Tuning a helical minibinder against a Nocardia acyl carrier protein

The binder covers a mostly helical face of an acyl carrier protein from Nocardia. Methionine, valine and phenylalanine side chains give this surface a hydrophobic middle, while several acidic residues and an arginine lie around it. All structures here are modelled, and each verdict on binding is a prediction drawn from them, not a measurement.

The target sequence, which may be one domain of the full protein: MTHNRIHTSSEVTDTVLRMFGTELDTEVRPHDAISDLSAIDSVKLMRLVTDLEDHYRISLDDDAVFTVTTVGDLIDLVSTTLDSQP

The starting design, of 83 residues: PSPEERREERIIELFYIFFRLRVGPEYIDMAAEIFLGIIEEFGLSVEQVIEKIMEVKRREGDESVSDEQLETLEAVVREQLAQ

In silico complex, binder last:
Amino acid sequence: MTHNRIHTSSEVTDTVLRMFGTELDTEVRPHDAISDLSAIDSVKLMRLVTDLEDHYRISLDDDAVFTVTTVGDLIDLVSTTLDSQP
Amino acid sequence: PSPEERREERIIELFYIFFRLRVGPEYIDMAAEIFLGIIEEFGLSVEQVIEKIMEVKRREGDESVSDEQLETLEAVVREQLAQ
């Protein structure tokens, strides 16, 4: 293990919202439905997922990624994944 | 592998899971759209993307996505490229 990072729920929220907003060139909020965002470009969603994995050096569960409903659900998935790592 | 190669492989993994979860004629056009997006993003040929998908399928040991379904997807992708 080469990295030991401490991340708050607030920091994860800010990061996810900023990365989504930058990629989609729009303001993104936790209650936004991902299906509404991803209907524009499903490849962009996959890029955002890989960007988050790279940023936090985590691997999000494949099935979970495709079951989240809102951006807030994705934030929770990232936070939970970070908490479960050593 | 390089950081770019890792991202490419991960996106193809995510696409495979998407396609596996949405196996049906009503989803084939959406799958083809994503496939074309991958080609554009990484500068790959149709053959290269198919080969990478087959590698994921083999690694997963997964029979839920058949060769026939991949052939159908490939045919739709090639038709859209010809337009």

The binder's first helix lies across the target's Met46, Val49, Thr50 and Phe66, and its second helix meets Ser42, Val43 and Arg47. Each variant makes one swap in the incumbent, the best design so far, and is compared with it.

With Arg10Phe, in the first helix, the modelled interface deteriorates sharply. The binder's Arg10 rests against the target's Thr50 and Glu53, forms salt bridges with Glu53 and Asp62, and hydrogen bonds to the backbone of Leu60. Phenylalanine offers neither charge nor a side-chain hydrogen bond donor, and the variant cannot be placed reliably on the target.

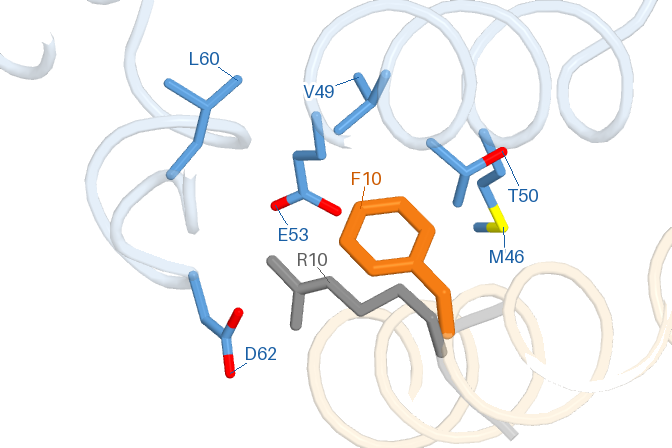
Arg10Phe laid onto the earlier design's pose, with the old side chain in gray, the new one in orange and target residues including Glu53, Leu60 and Asp62 in blue. Each close-up shows one of several predicted models, with close polar atoms joined by dashes; the description keeps to bonds found in a majority of the models.

Gly37Arg, in the second helix, leaves predicted binding about the same. The glycine only grazes the target's Val43, whereas arginine leans on it and forms a salt bridge with the target's Asp41. Meanwhile the binder's Ile34 loses touch with the target's Met46, which may offset the gain. The incumbent stays.

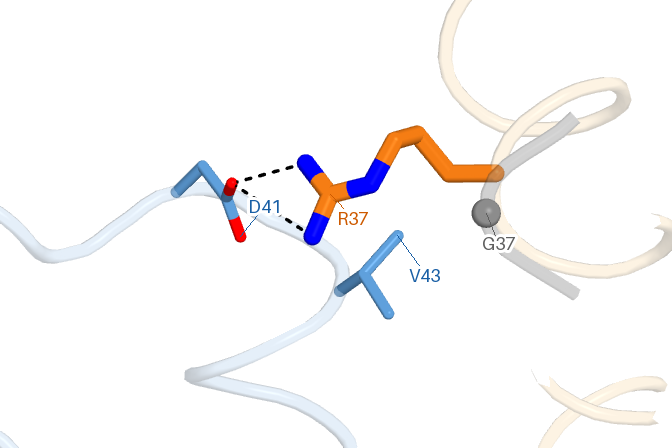
Gly37Arg with the target's Asp41 and Val43.

Arg10Thr makes a far poorer predicted binder, with no dependable pose. Threonine is polar, but it is uncharged and probably too short to reach the target's Glu53, Asp62 and Leu60 backbone as arginine does.

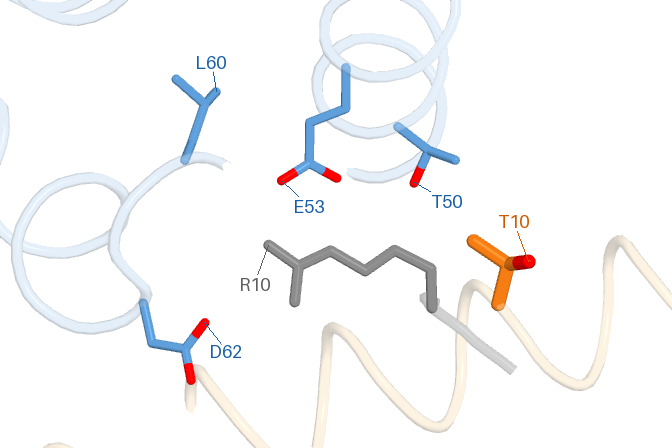
Arg10Thr with the target's Thr50, Glu53, Leu60 and Asp62.

With Gly37His, the modelled interface improves. Where glycine left space, the ring settles against the target's Ile40 and Val43, and the binder's Met30, Glu33 and Ile34 all gain contact with the target's Ala39. Since arginine brought no benefit here, the likely advantage is a compact ring that seats the second helix well, more than added size alone. This variant becomes the incumbent.

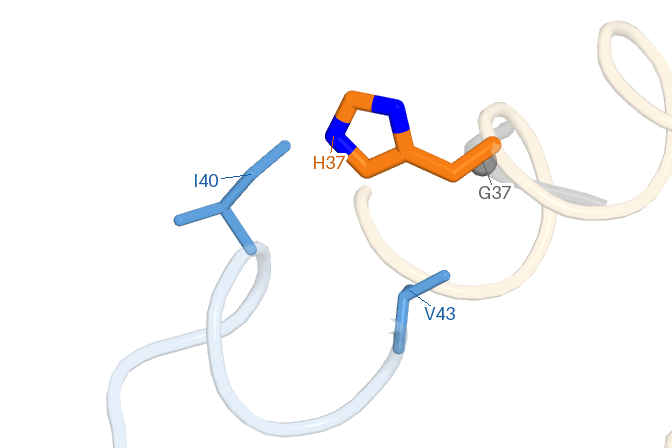
Gly37His with the target's Ile40 and Val43.

Glu41Asn, further along the second helix, is computed to be unfavorable. The binder's glutamate forms a salt bridge with the target's Arg47, but the shorter, neutral asparagine only brushes Arg47 and Val43. The binder's Ile34 also parts from the target's Met46, so the charge pair may help hold this helix in place.

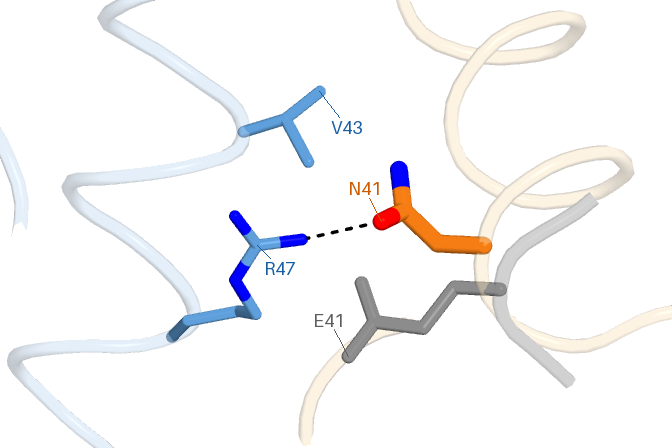
Glu41Asn with the target's Val43 and Arg47.

Phe18Trp, in the first helix, gives a better predicted binder. Both side chains lie against the target's Met46 and Phe66, so the partners do not change. The broader indole ring plausibly covers this hydrophobic patch more fully. Trp18 joins His37 in the incumbent.

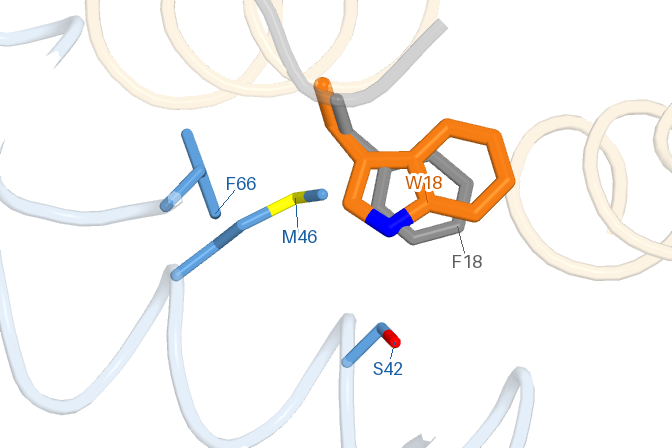
Phe18Trp with the target's Ser42, Met46 and Phe66.

Leu14Ile, a turn earlier on that helix, is computed to be strongly unfavorable. Isoleucine touches the same target residues as leucine, Met46, Val49 and Phe66, although the binder's Ile17 loses contact with Phe66. That alone hardly explains so large a drop. Isoleucine branches at the beta carbon, next to the backbone, and may fit a tight site poorly despite having the same volume.

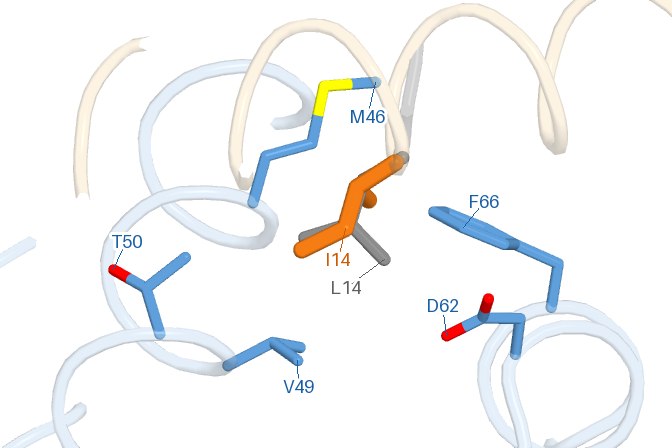
Leu14Ile with the target's Met46, Val49 and Phe66.

Arg7Asn, near the start of the first helix, yields a poorer predicted binder. Arginine lies along the target's Thr50, hydrogen bonds to it and forms a salt bridge with Asp51, while asparagine merely skims Asp54. The swap does remove a positive charge from beside the target's Arg47, but that relief seems worth less than the lost bonds.

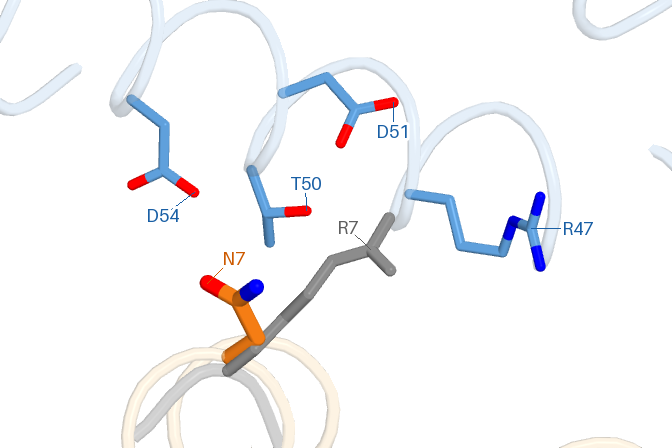
Arg7Asn with the target's Arg47, Thr50, Asp51 and Asp54.

Under Arg10Leu, the modelled interface deteriorates severely and no trustworthy pose emerges. Leucine suits a helix and might mimic arginine's hydrocarbon stem against the target's Thr50. It has nothing, however, to offer the carboxylates of Glu53 and Asp62 or the backbone of Leu60.

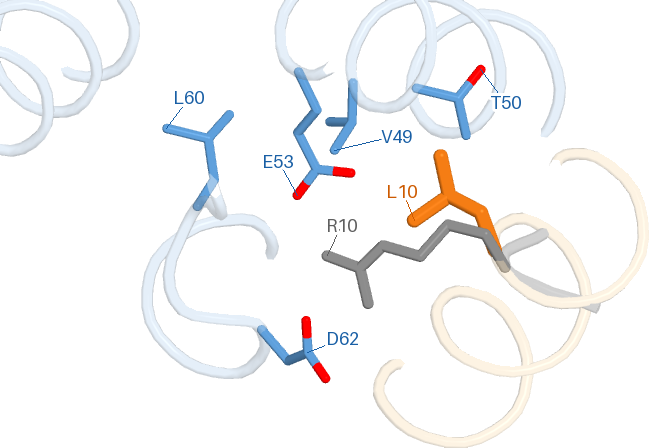
Arg10Leu laid onto the earlier design's pose, with the target's Thr50, Glu53, Leu60 and Asp62.

Ile17Ser, in the first helix, is computed to be favorable. Isoleucine presses a nonpolar side chain against the target's Asp62 and Phe66. Serine keeps both contacts and adds a hydrogen bond to Asp62, and the binder's Leu14 now reaches Asp62 as well. A small hydroxyl group appears to suit this border between acidic and hydrophobic surface. The incumbent now carries Ser17, Trp18 and His37.

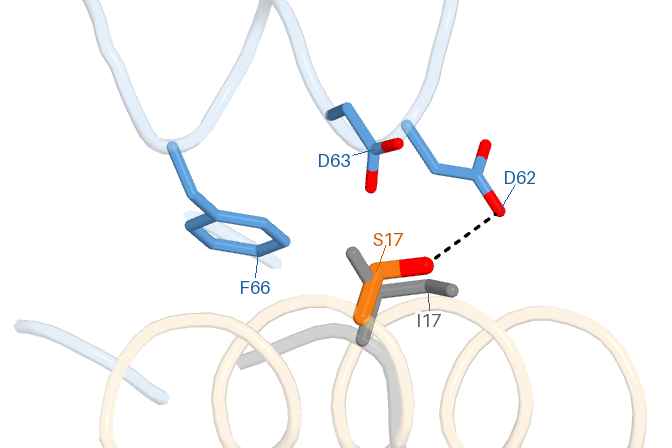
Ile17Ser with the target's Asp62, Asp63 and Phe66.

Arg10Lys produces a poorer predicted binder. Lysine preserves the salt bridges to the target's Glu53 and Asp62 and the contact with Thr50, but loses the hydrogen bond to the Leu60 backbone. Gains elsewhere, including a hydrogen bond from the binder's Ser17 to the target's Asp63, do not make up for it. The drop is milder than with the uncharged replacements, suggesting that charge does much of the work and arginine's branched guanidinium tip adds the rest.

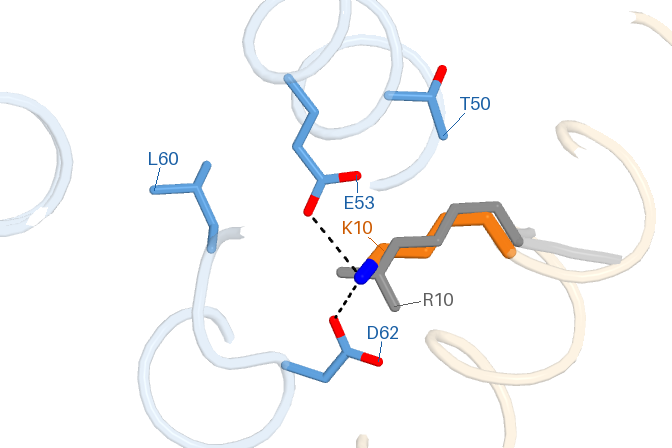
Arg10Lys with the target's Thr50, Glu53, Leu60 and Asp62.

With Leu14Val, the modelled interface deteriorates drastically. In the incumbent, leucine nestles among the target's Met46, Val49, Asp62 and Phe66, but the valine variant has no reliable placement. Valine is shorter and, like isoleucine, beta-branched, which supports the idea that this site needs leucine's shape as well as its hydrophobicity.

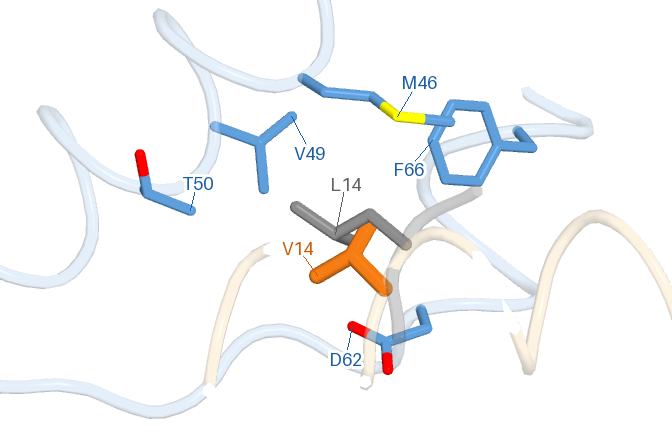
Leu14Val with the target's Met46, Val49, Asp62 and Phe66.

Ile11Tyr, in the first helix, is computed to be unfavorable. Tyrosine meets the target's Met46, Arg47 and Thr50 just as isoleucine does, and the binder's Arg7 even gains a salt bridge with the target's Asp54. The contacts do not explain the loss, though the ring may be too bulky for the space.

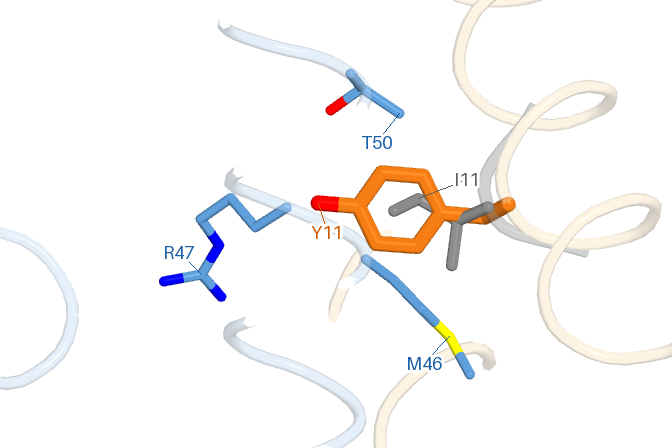
Ile11Tyr with the target's Met46, Arg47 and Thr50.

After Arg20His, near the end of the first helix, the modelled interface is essentially level with the incumbent's. A salt bridge to the target's Asp63 gives way to a hydrogen bond and close packing, and the binder's Ser17 and Leu21 also gain contact with Asp63. The exchange looks like an even trade, and Arg20 stays.

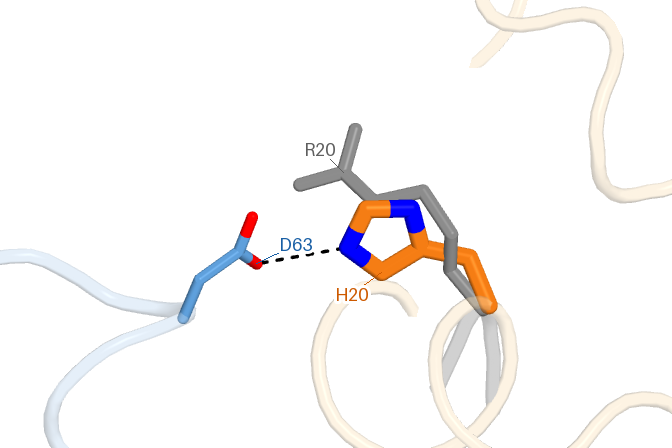
Arg20His with the target's Asp63.

Ile34Leu, in the second helix, makes a poorer predicted binder. Leucine retains isoleucine's contacts with the target's Ala39, Ser42 and Val43 and extends to Met46, but the binder's Phe15 loses its own contact with Met46. The new contact may simply displace a better one.

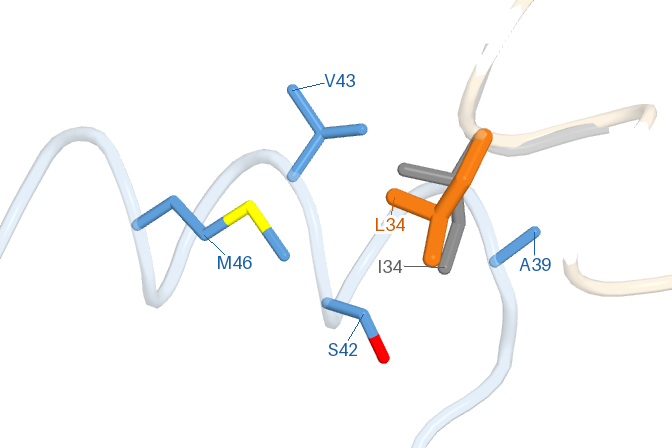
Ile34Leu with the target's Ala39, Ser42, Val43 and Met46.

Arg10Phe, now made in an incumbent carrying Ser17, Trp18 and His37, is computed to be highly unfavorable. The binder shifts on the target, and the ring lands on Val49 with none of arginine's polar bonds. The binder's Ile11, Leu14 and Phe15 lose contact with the target's Arg47, Asp62 and Met46, respectively. Arg10 therefore seems to position the whole helix, and gains elsewhere do not replace it.

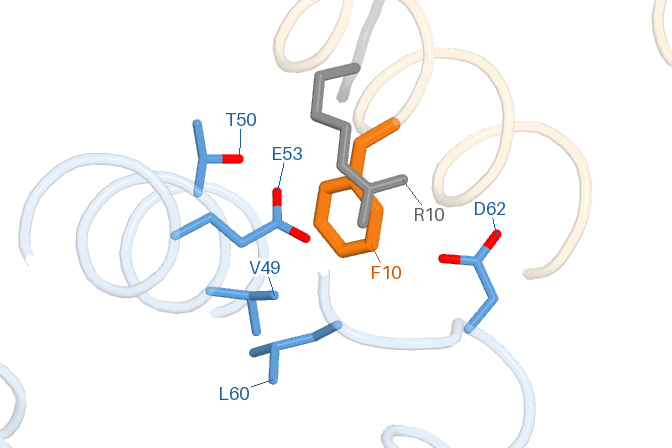
Arg10Phe with the target's Val49, Glu53, Leu60 and Asp62.

Trp18Gly gives a much poorer predicted binder. Tryptophan covers the target's Met46 and Phe66, whereas glycine scarcely reaches Phe66, and the binder's Leu14 draws away from the target's Asp62. Glycine also tends to loosen a helix. Together, the phenylalanine, tryptophan and glycine results suggest that this site rewards a broad hydrophobic surface.

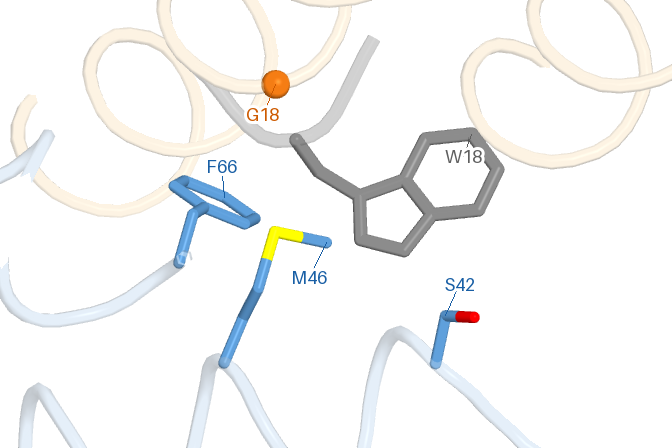
Trp18Gly with the target's Ser42, Met46 and Phe66.

The best design overall combines Gly37His, Phe18Trp and Ile17Ser. It is a far better predicted binder than the starting design, and its interface is modelled with confidence.

Its sequence: PSPEERREERIIELFYSWFRLRVGPEYIDMAAEIFLHIIEEFGLSVEQVIEKIMEVKRREGDESVSDEQLETLEAVVREQLAQ

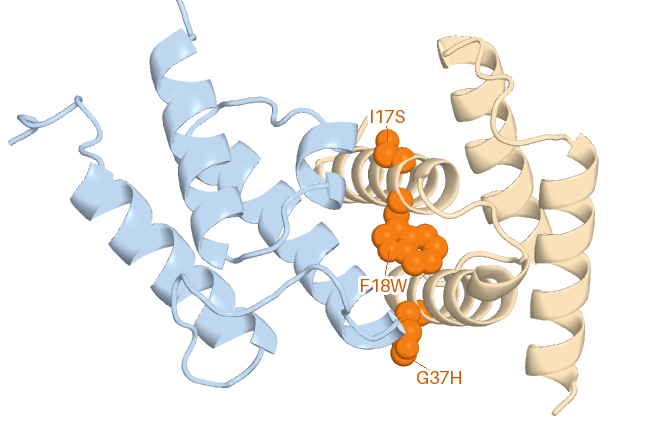
The final complex, with the target in pale blue, the binder in pale orange and the side chains that differ from the start as orange spheres.

Against this target, the predictions favor a binder anchored by arginine at position 10, facing the target's Glu53, Asp62 and Leu60 backbone. Over the hydrophobic patch around the target's Met46 and Phe66, they favor leucine at binder position 14 and a large aromatic, tryptophan, at 18. Isoleucine is preferred to the alternatives tried at binder positions 11 and 34. A small hydrogen bond donor suits position 17, beside the target's Asp62, and a histidine ring suits 37, against the target's Ile40 and Val43.

Around the rim, the predictions favor complementary charges, with the binder's Arg7 opposite the target's Asp51 and the binder's Glu41 opposite the target's Arg47. Position 20 accepts arginine or histidine. The binder changes with the largest predicted costs are an uncharged residue at 10, a beta-branched one at 14 and loss of the ring at 18. Tyrosine at 11, leucine at 34, asparagine at 7 or 41 and even lysine at 10 are also best avoided in these models.